Changes to a nanobody against the B5 domain of phenylalanine--tRNA ligase

The target was the B5 domain of the phenylalanine--tRNA ligase beta subunit from Nitrobacter winogradskyi.

Target sequence: PEDRVIDFPLSEIKRLAAIDVPLVEVRRILGHLGFMVAGSGPVVKVAIPTWRTDVQGKADLVEEIVRIVGVDKVPM

Starting nanobody, numbered sequentially rather than by an antibody scheme: EVKLVESGGGLVQPGGSLRLSCAASGSGVIIEIMGWYRQTPGKQRDLVADISIGGSAAYGDSVKGRFTISRDNTKNTVYLQMNSLKPEDTAVYYCYGLSNFDRFYWGQGTQVTVSS

Structure prediction before any mutation:
């Protein structure tokens, strides 16, 4: 089976999580989690690995991004 | 079915240059975005560069200013000019493409080694 590809408007991150994440960081985070990101416009294409059946839509991608951003920004 | 065939990898000294090519072949499928990821042993793969059919390019932070991506739409071929190469650029470089049918395709990878 092929990876699922969805449209991911980068504005969804701000809409759902009220944070600004640059595309470079979106690509870094999702890439390290096993997703593929293609494109550089306001809507990018994201390939979801076949083993990530828990990721079905845009909100799930935002959750993945927020989880990593939160870890990176934990204050001491 | 789309096939991506990479070429141009190899061994080069620091400060040197290489040019990678990747040709897409198949049954007339339009490849909307073409580009390159690279993978260093022990690390996740990182975006090097990609370019849309309209010519809009994006680069990874570590290669910006040193690498240039271009494409020839009549040949469905993407090129990566890599200048000022550094040891940290050593990786397997994978061509990828996204078709107008929302399918990702991957090349087999080509080794680039930057070492004195």
């Amino acid at each position: 089976p092929e990876d699922r590809v969805i449209d991911f408007p980068l504005s969804e991150i701000k809409r759902l999580a009220a944070i600004d994440v640059p595309l470079v960081e979106v690509r870094r985070i999702l890439g390290h989690l096993g997703f593929m990101v293609a494109g550089s416009g306001p809507v990018v294409k994201v390939a979801i690995p076949t083993w990530r059946t828990d990721v079905q839509g845009k909100a799930d991608l935002v959750e993945e991004i927020v989880r990593i951003v939160g870890v990176d920004k934990v204050p001491m | 079915e789309v096939k991506l065939v990479e070429s141009g990898g190899g061994l080069v000294q620091p400060g040197g240059s290489l040019r990678l090519s990747c040709a897409a072949s198949g049954s007339g499928v339009i490849i909307e975005i073409m580009g390159w990821y690279r993978q260093t042993p022990g690390k996740q793969r990182d975006l090097v560069a990609d370019i849309s059919i309209g010519g809009s390019a994006a680069y990874g932070d570590s290669v910006k200013g040193r690498f240039t991506i271009s494409r020839d739409n009549t040949k469905n071929t993407v090129y990566l000019q890599m200048n000022s190469l550094k040891p940290e650029d050593t990786a397997v470089y994978y061509c990828y493409g996204l078709s107008n049918f929302d399918r990702f395709y991957w090349g087999q990878g080509t080794q680039v080694t930057v070492s004195s």

Every structure and binding outcome described here was computed, not measured.

A quick pass on Phe104Ala and Tyr105Asn, in the binder's CDR3 loop, predicted better binding than the start. The starting nanobody could not be placed reliably on the target. Now Ala104 made a backbone-to-backbone hydrogen bond with target strand residue Asp3, while Asn105 lay against target Glu2 and hydrogen-bonded to it. Removing two bulky rings may have let the backbones approach, though neither change was tested alone. This design became the incumbent, the base for further changes.

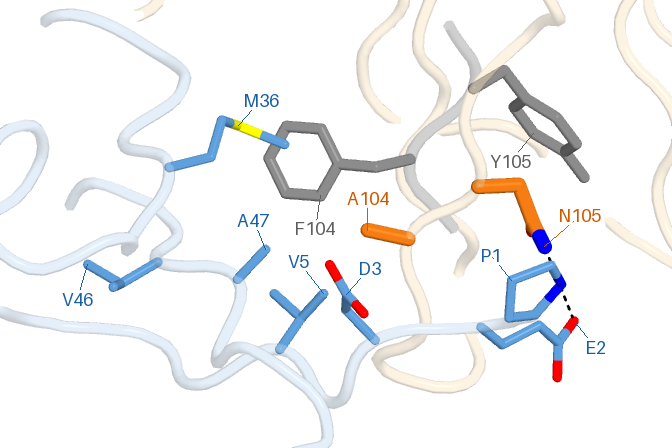
Phe104Ala and Tyr105Asn, with old side chains in gray, new ones in orange and target residues, including Glu2, Asp3 and Val5, in blue. The close-ups each come from a single predicted structure, whose polar contacts are dashed; the text counts only contacts that most of the models share.

The model's output for Asp102Gln, in CDR3, was essentially unaltered binding. Both residues rested on target Val5 and shared a backbone hydrogen bond with it. Aspartate held its negative charge near target Asp7, whereas neutral glutamine hydrogen-bonded to target Asp7 and Lys45. That apparently friendlier chemistry brought no clear gain, and the incumbent stayed.

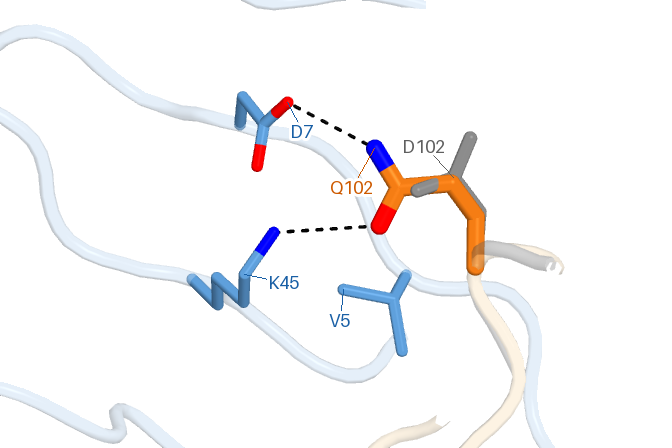
Asp102Gln beside target Val5, Asp7 and Lys45.

Introduced into the incumbent, Asp50Leu and Ala57His in CDR2, with Asp102Phe, were a large setback for predicted binding. Asp50 had touched target Ala38 and hydrogen-bonded to the backbone of target Gly39, a bond leucine's side chain cannot make. Ala57 had only grazed target Ser40. The design had no reliable placement, leaving the cause unresolved, and was dropped.

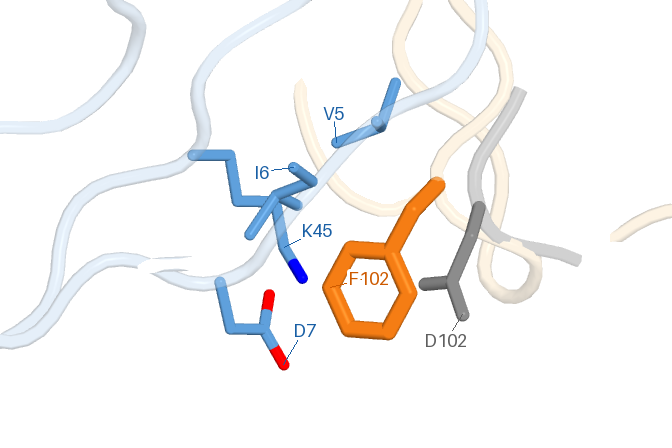
Asp102Phe laid onto the incumbent's pose, with target Val5, Asp7 and Lys45.

A quick prediction for Asp102Tyr and Ala104Tyr suggested much weaker binding. In the incumbent, these positions made backbone hydrogen bonds to target Val5 and Asp3, respectively. With the tyrosines, no dependable complex emerged. Two large rings may have crowded that pairing, and neither was kept.

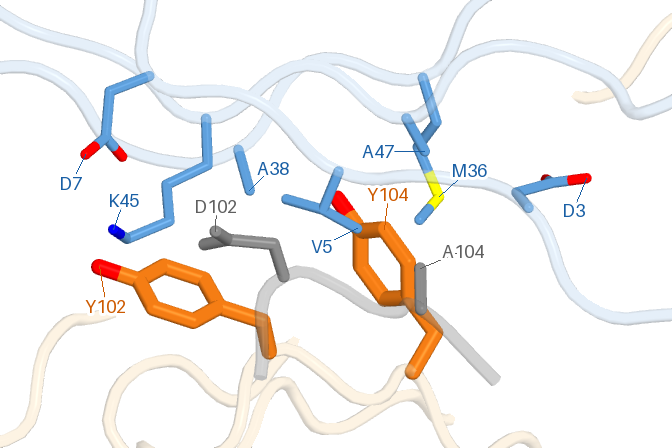
Ala104Tyr and Asp102Tyr, with target residues including Asp3, Val5, Asp7 and Met36.

For Asp50Leu, Leu98Tyr and Arg103Gly, the model returned impaired binding. In CDR3, Leu98 had nestled among target Val5, Met36, Ala38 and Lys45, and Arg103 had lain against target Glu2 and Arg4. Tyrosine might have overfilled its site, and glycine leaves no side chain to pack, but the new placement was too uncertain to tell. The incumbent remained.

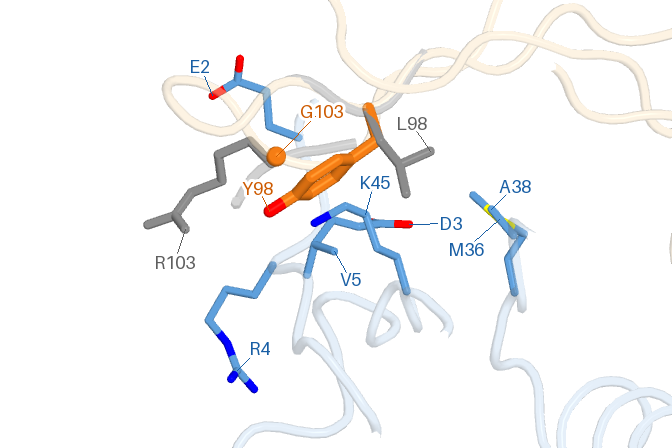
Leu98Tyr and Arg103Gly laid onto the incumbent's pose, with target residues including Glu2, Arg4, Val5 and Met36.

Made together, Glu32Asp and Ile33Trp in CDR1 and Tyr96Asn in CDR3 were a major blow to modelled binding. Glu32 had formed a salt bridge with target Lys45, Ile33 had touched target Ala38 and Lys45, and Tyr96 had covered target Met36 and Ala38. Reach, bulk and polarity all shifted at once, so no single change could be blamed. The design found no convincing pose and was discarded.

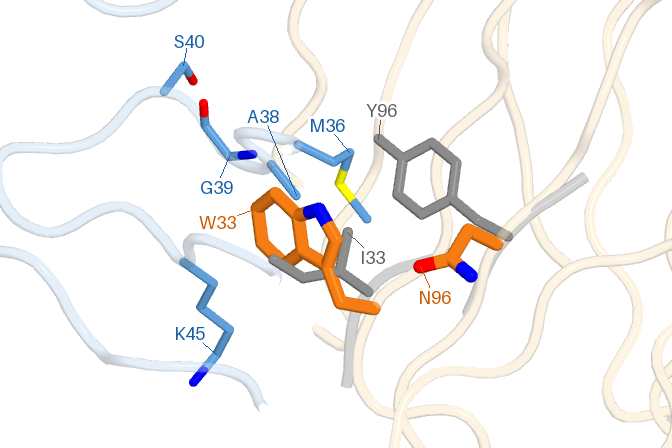
Ile33Trp and Tyr96Asn laid onto the incumbent's pose, with target Met36, Ala38 and Lys45.

On a quick computational pass, Tyr96Phe seemed binding-neutral. Phenylalanine covered target Met36 and Ala38 as tyrosine had, suggesting that the hydroxyl added little on this nonpolar patch. The incumbent kept its tyrosine.

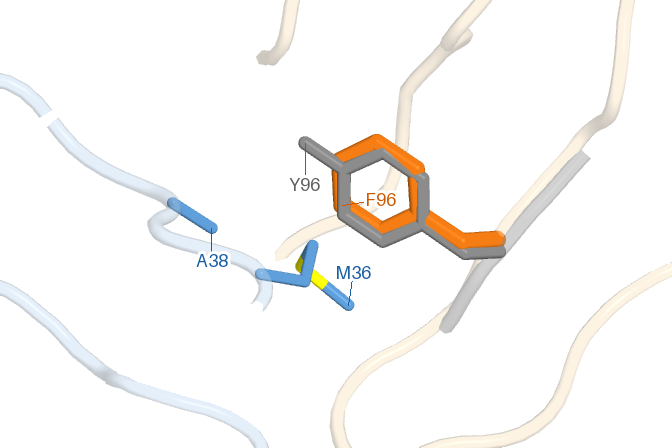
Tyr96Phe beside target Met36 and Ala38.

The model's verdict on Asp50Tyr, Asp102Tyr and Asn105Arg was greatly impaired binding. The original residues had hydrogen-bonded to target Gly39, Val5 and Glu2, respectively. Arginine might seem a natural partner for that glutamate, but alongside two new tyrosines it yielded no trustworthy pose to inspect. The incumbent stood.

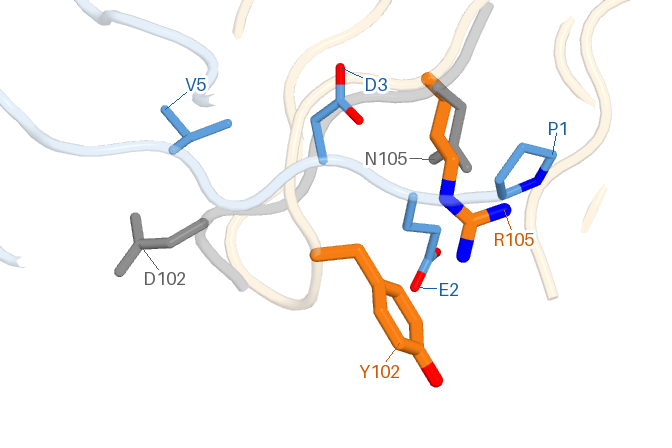
Asp102Tyr and Asn105Arg laid onto the incumbent's pose, with target Glu2, Asp3 and Val5.

Introduced alone, Tyr96Ala was an improvement for predicted binding. The ring's packing against target Met36 and Ala38 gave way to a faint touch on that methionine, while binder framework residue Gln44 gained contact with target helix residue Gly31. The smaller side chain may have allowed the nanobody to settle more favorably elsewhere. This design became the incumbent.

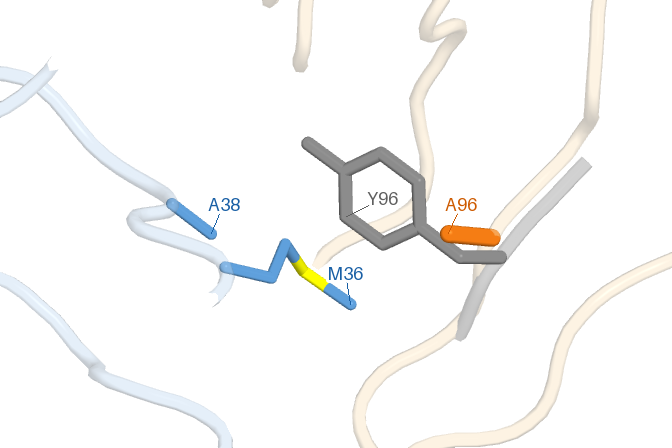
Tyr96Ala beside target Met36 and Ala38.

A quick pass on Asp102Gly predicted a large loss of binding. The backbone hydrogen bond to target Val5 survived, but the packing against it vanished. That bond alone was apparently insufficient, and glycine's flexibility may also have loosened the loop. The change was rejected.

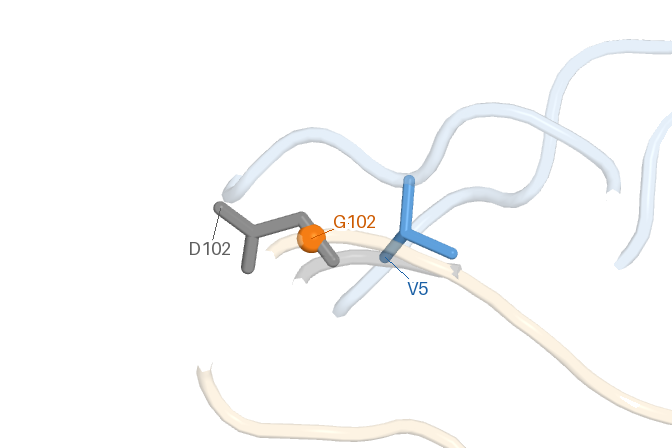
Asp102Gly beside target Val5.

The model's output for Ile30Thr, Ala57Ile and Leu98Val was improved binding. Binder position 30, in CDR1, had no stable target contact either way, and position 57 still only brushed target Ser40. Val98 kept leucine's contacts with target Val5 and Lys45 but lost those with Met36 and Ala38. These contacts did not explain the gain. All three changes passed into the new incumbent.

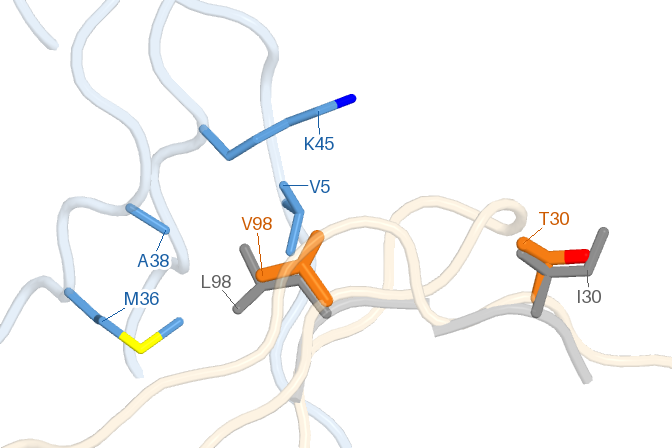
Leu98Val and Ile30Thr, with target Val5, Met36, Ala38 and Lys45.

Added to this incumbent, Asp102Ile and Asn105Lys were a severe setback for computed binding. Lys105 formed a salt bridge with target Glu2, and binder Glu32 gained packing against target Lys45. Ile102, however, lost both the backbone bond and the packing at target Val5, merely skimming Glu2. The new contacts probably could not repay the disrupted strand pairing, and the design was dropped.

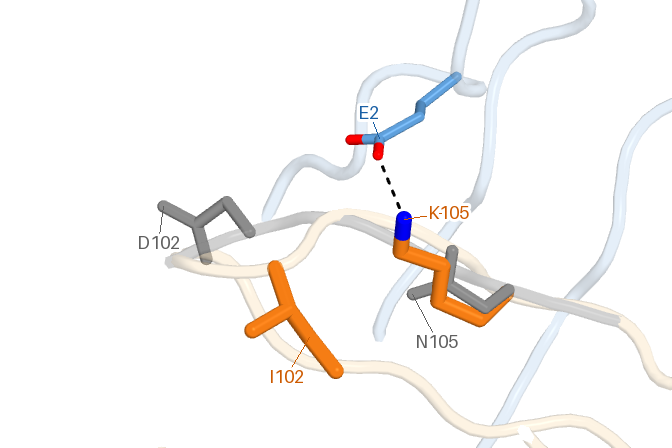
Asp102Ile and Asn105Lys near target Glu2, with the old binder laid onto the new pose.

In a quick prediction, Glu32Thr and Phe101Tyr seemed to leave binding about the same. Thr32 gave up the salt bridge to target Lys45, but binder Asp102 formed one with that lysine, perhaps compensating. Neither ring at CDR3 position 101 engaged the target consistently. The incumbent was retained.

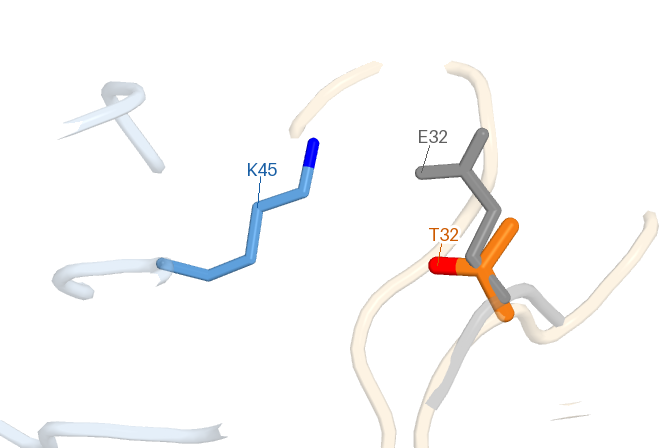
Glu32Thr with target Lys45.

For Ala96Glu, Asp102Glu and Arg103Met, the model reported sharply impaired binding. The nanobody adopted a different pose, with Glu96 against target Ala38 and hydrogen-bonded to the backbone of target Gly39. Binder positions 102 and 103 lost their hold on target Val5, Glu2 and Arg4, which plausibly outweighed the new contacts. None of these changes was kept.

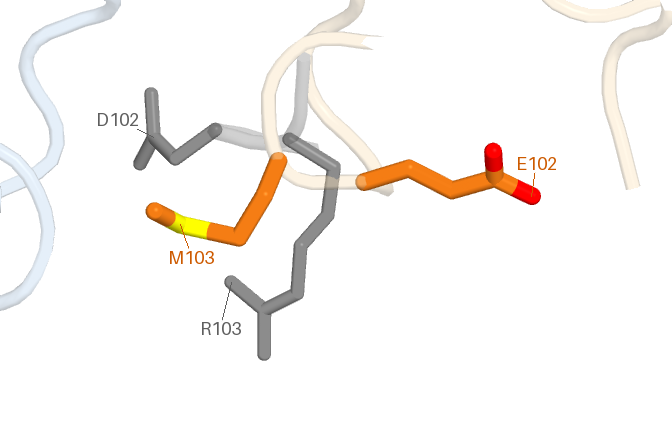
Asp102Glu and Arg103Met, with the old binder laid onto the new pose and no target residue close enough to draw.

Introduced as a pair, Ile33Leu and Asp102Ala were a large step backward for predicted binding. Leu33 still touched target Ala38 but no longer Lys45. Ala102 stayed against target Val5 but lost the backbone hydrogen bond, the reverse of what glycine had done. Either loss could have mattered, and the incumbent stayed.

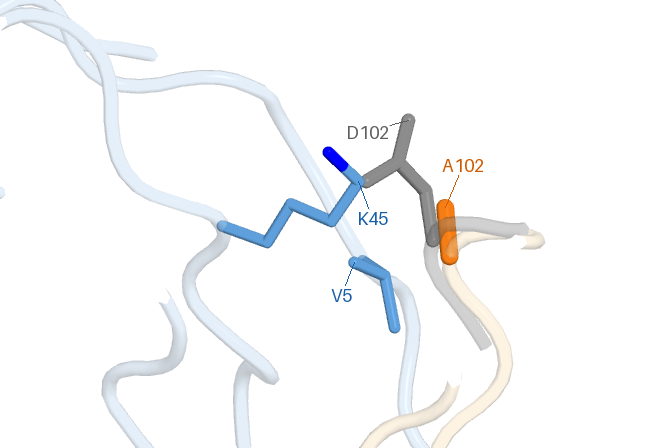
Asp102Ala near target Val5 and Lys45, with the old binder laid onto the new pose.

A quick pass on Asp102Gln, now in the updated incumbent, predicted roughly unchanged binding. Glutamine preserved both interactions with target Val5 and again hydrogen-bonded to target Asp7 and Lys45. Binder Gln44, meanwhile, lost its hydrogen bond to the backbone of target His32, possibly offsetting any benefit. The change was not adopted.

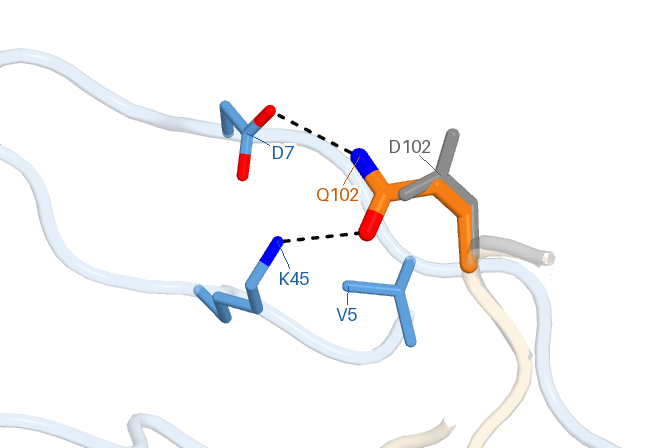
Asp102Gln with target Val5, Asp7 and Lys45.

The best design overall carried Ile30Thr, Ala57Ile, Tyr96Ala, Leu98Val, Phe104Ala and Tyr105Asn. It was predicted to bind far better than the start, with moderate confidence in its interface.

Final sequence: EVKLVESGGGLVQPGGSLRLSCAASGSGVTIEIMGWYRQTPGKQRDLVADISIGGSIAYGDSVKGRFTISRDNTKNTVYLQMNSLKPEDTAVYYCAGVSNFDRANWGQGTQVTVSS

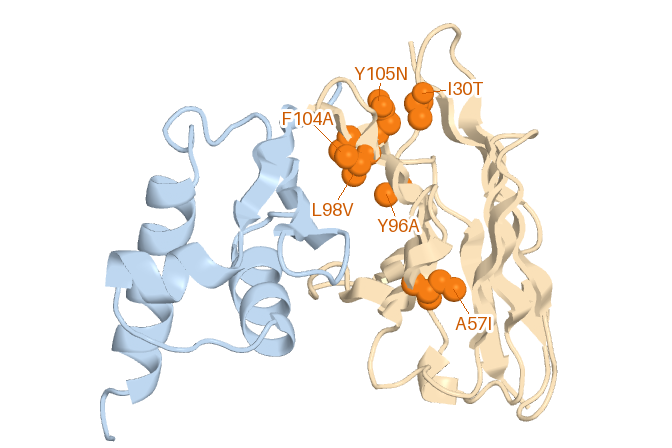
The whole final complex, with the target in pale blue, the binder in pale orange and side chains that differ from the start as orange spheres.

The predictions favored a binder whose CDR3 ran along target Glu2 to Val5, with backbone hydrogen bonds from binder positions 102 and 104. Aspartate or glutamine suited position 102, each keeping both the bond and the packing at target Val5. Small Ala104 and polar Asn105 were favored as a pair over aromatic residues, while the long Arg103 lay against target Glu2 and Arg4.

Around target Met36, Ala38 and Lys45, the predictions favored modest nonpolar side chains: alanine over a ring at binder position 96, along with Ile33 and Val98, although those two were never isolated. Binder Glu32 supplied an apparently replaceable salt bridge, and Asp50 a hydrogen bond to the backbone of target Gly39. The binder's framework also carried the interface, with Tyr37 and Trp106 on target Met36, Gln44 on target Gly31 and His32, and Leu47 on target Arg27.

The clearest thing to avoid was glycine at binder position 102. Designs with alanine, isoleucine, glutamate or an aromatic residue there, or without Asp50, also fared poorly in the predictions, though always alongside other changes. Extra hydrogen bonds or salt bridges did not guarantee a predicted gain, and every improved design had the backbone pairing with the target strand intact.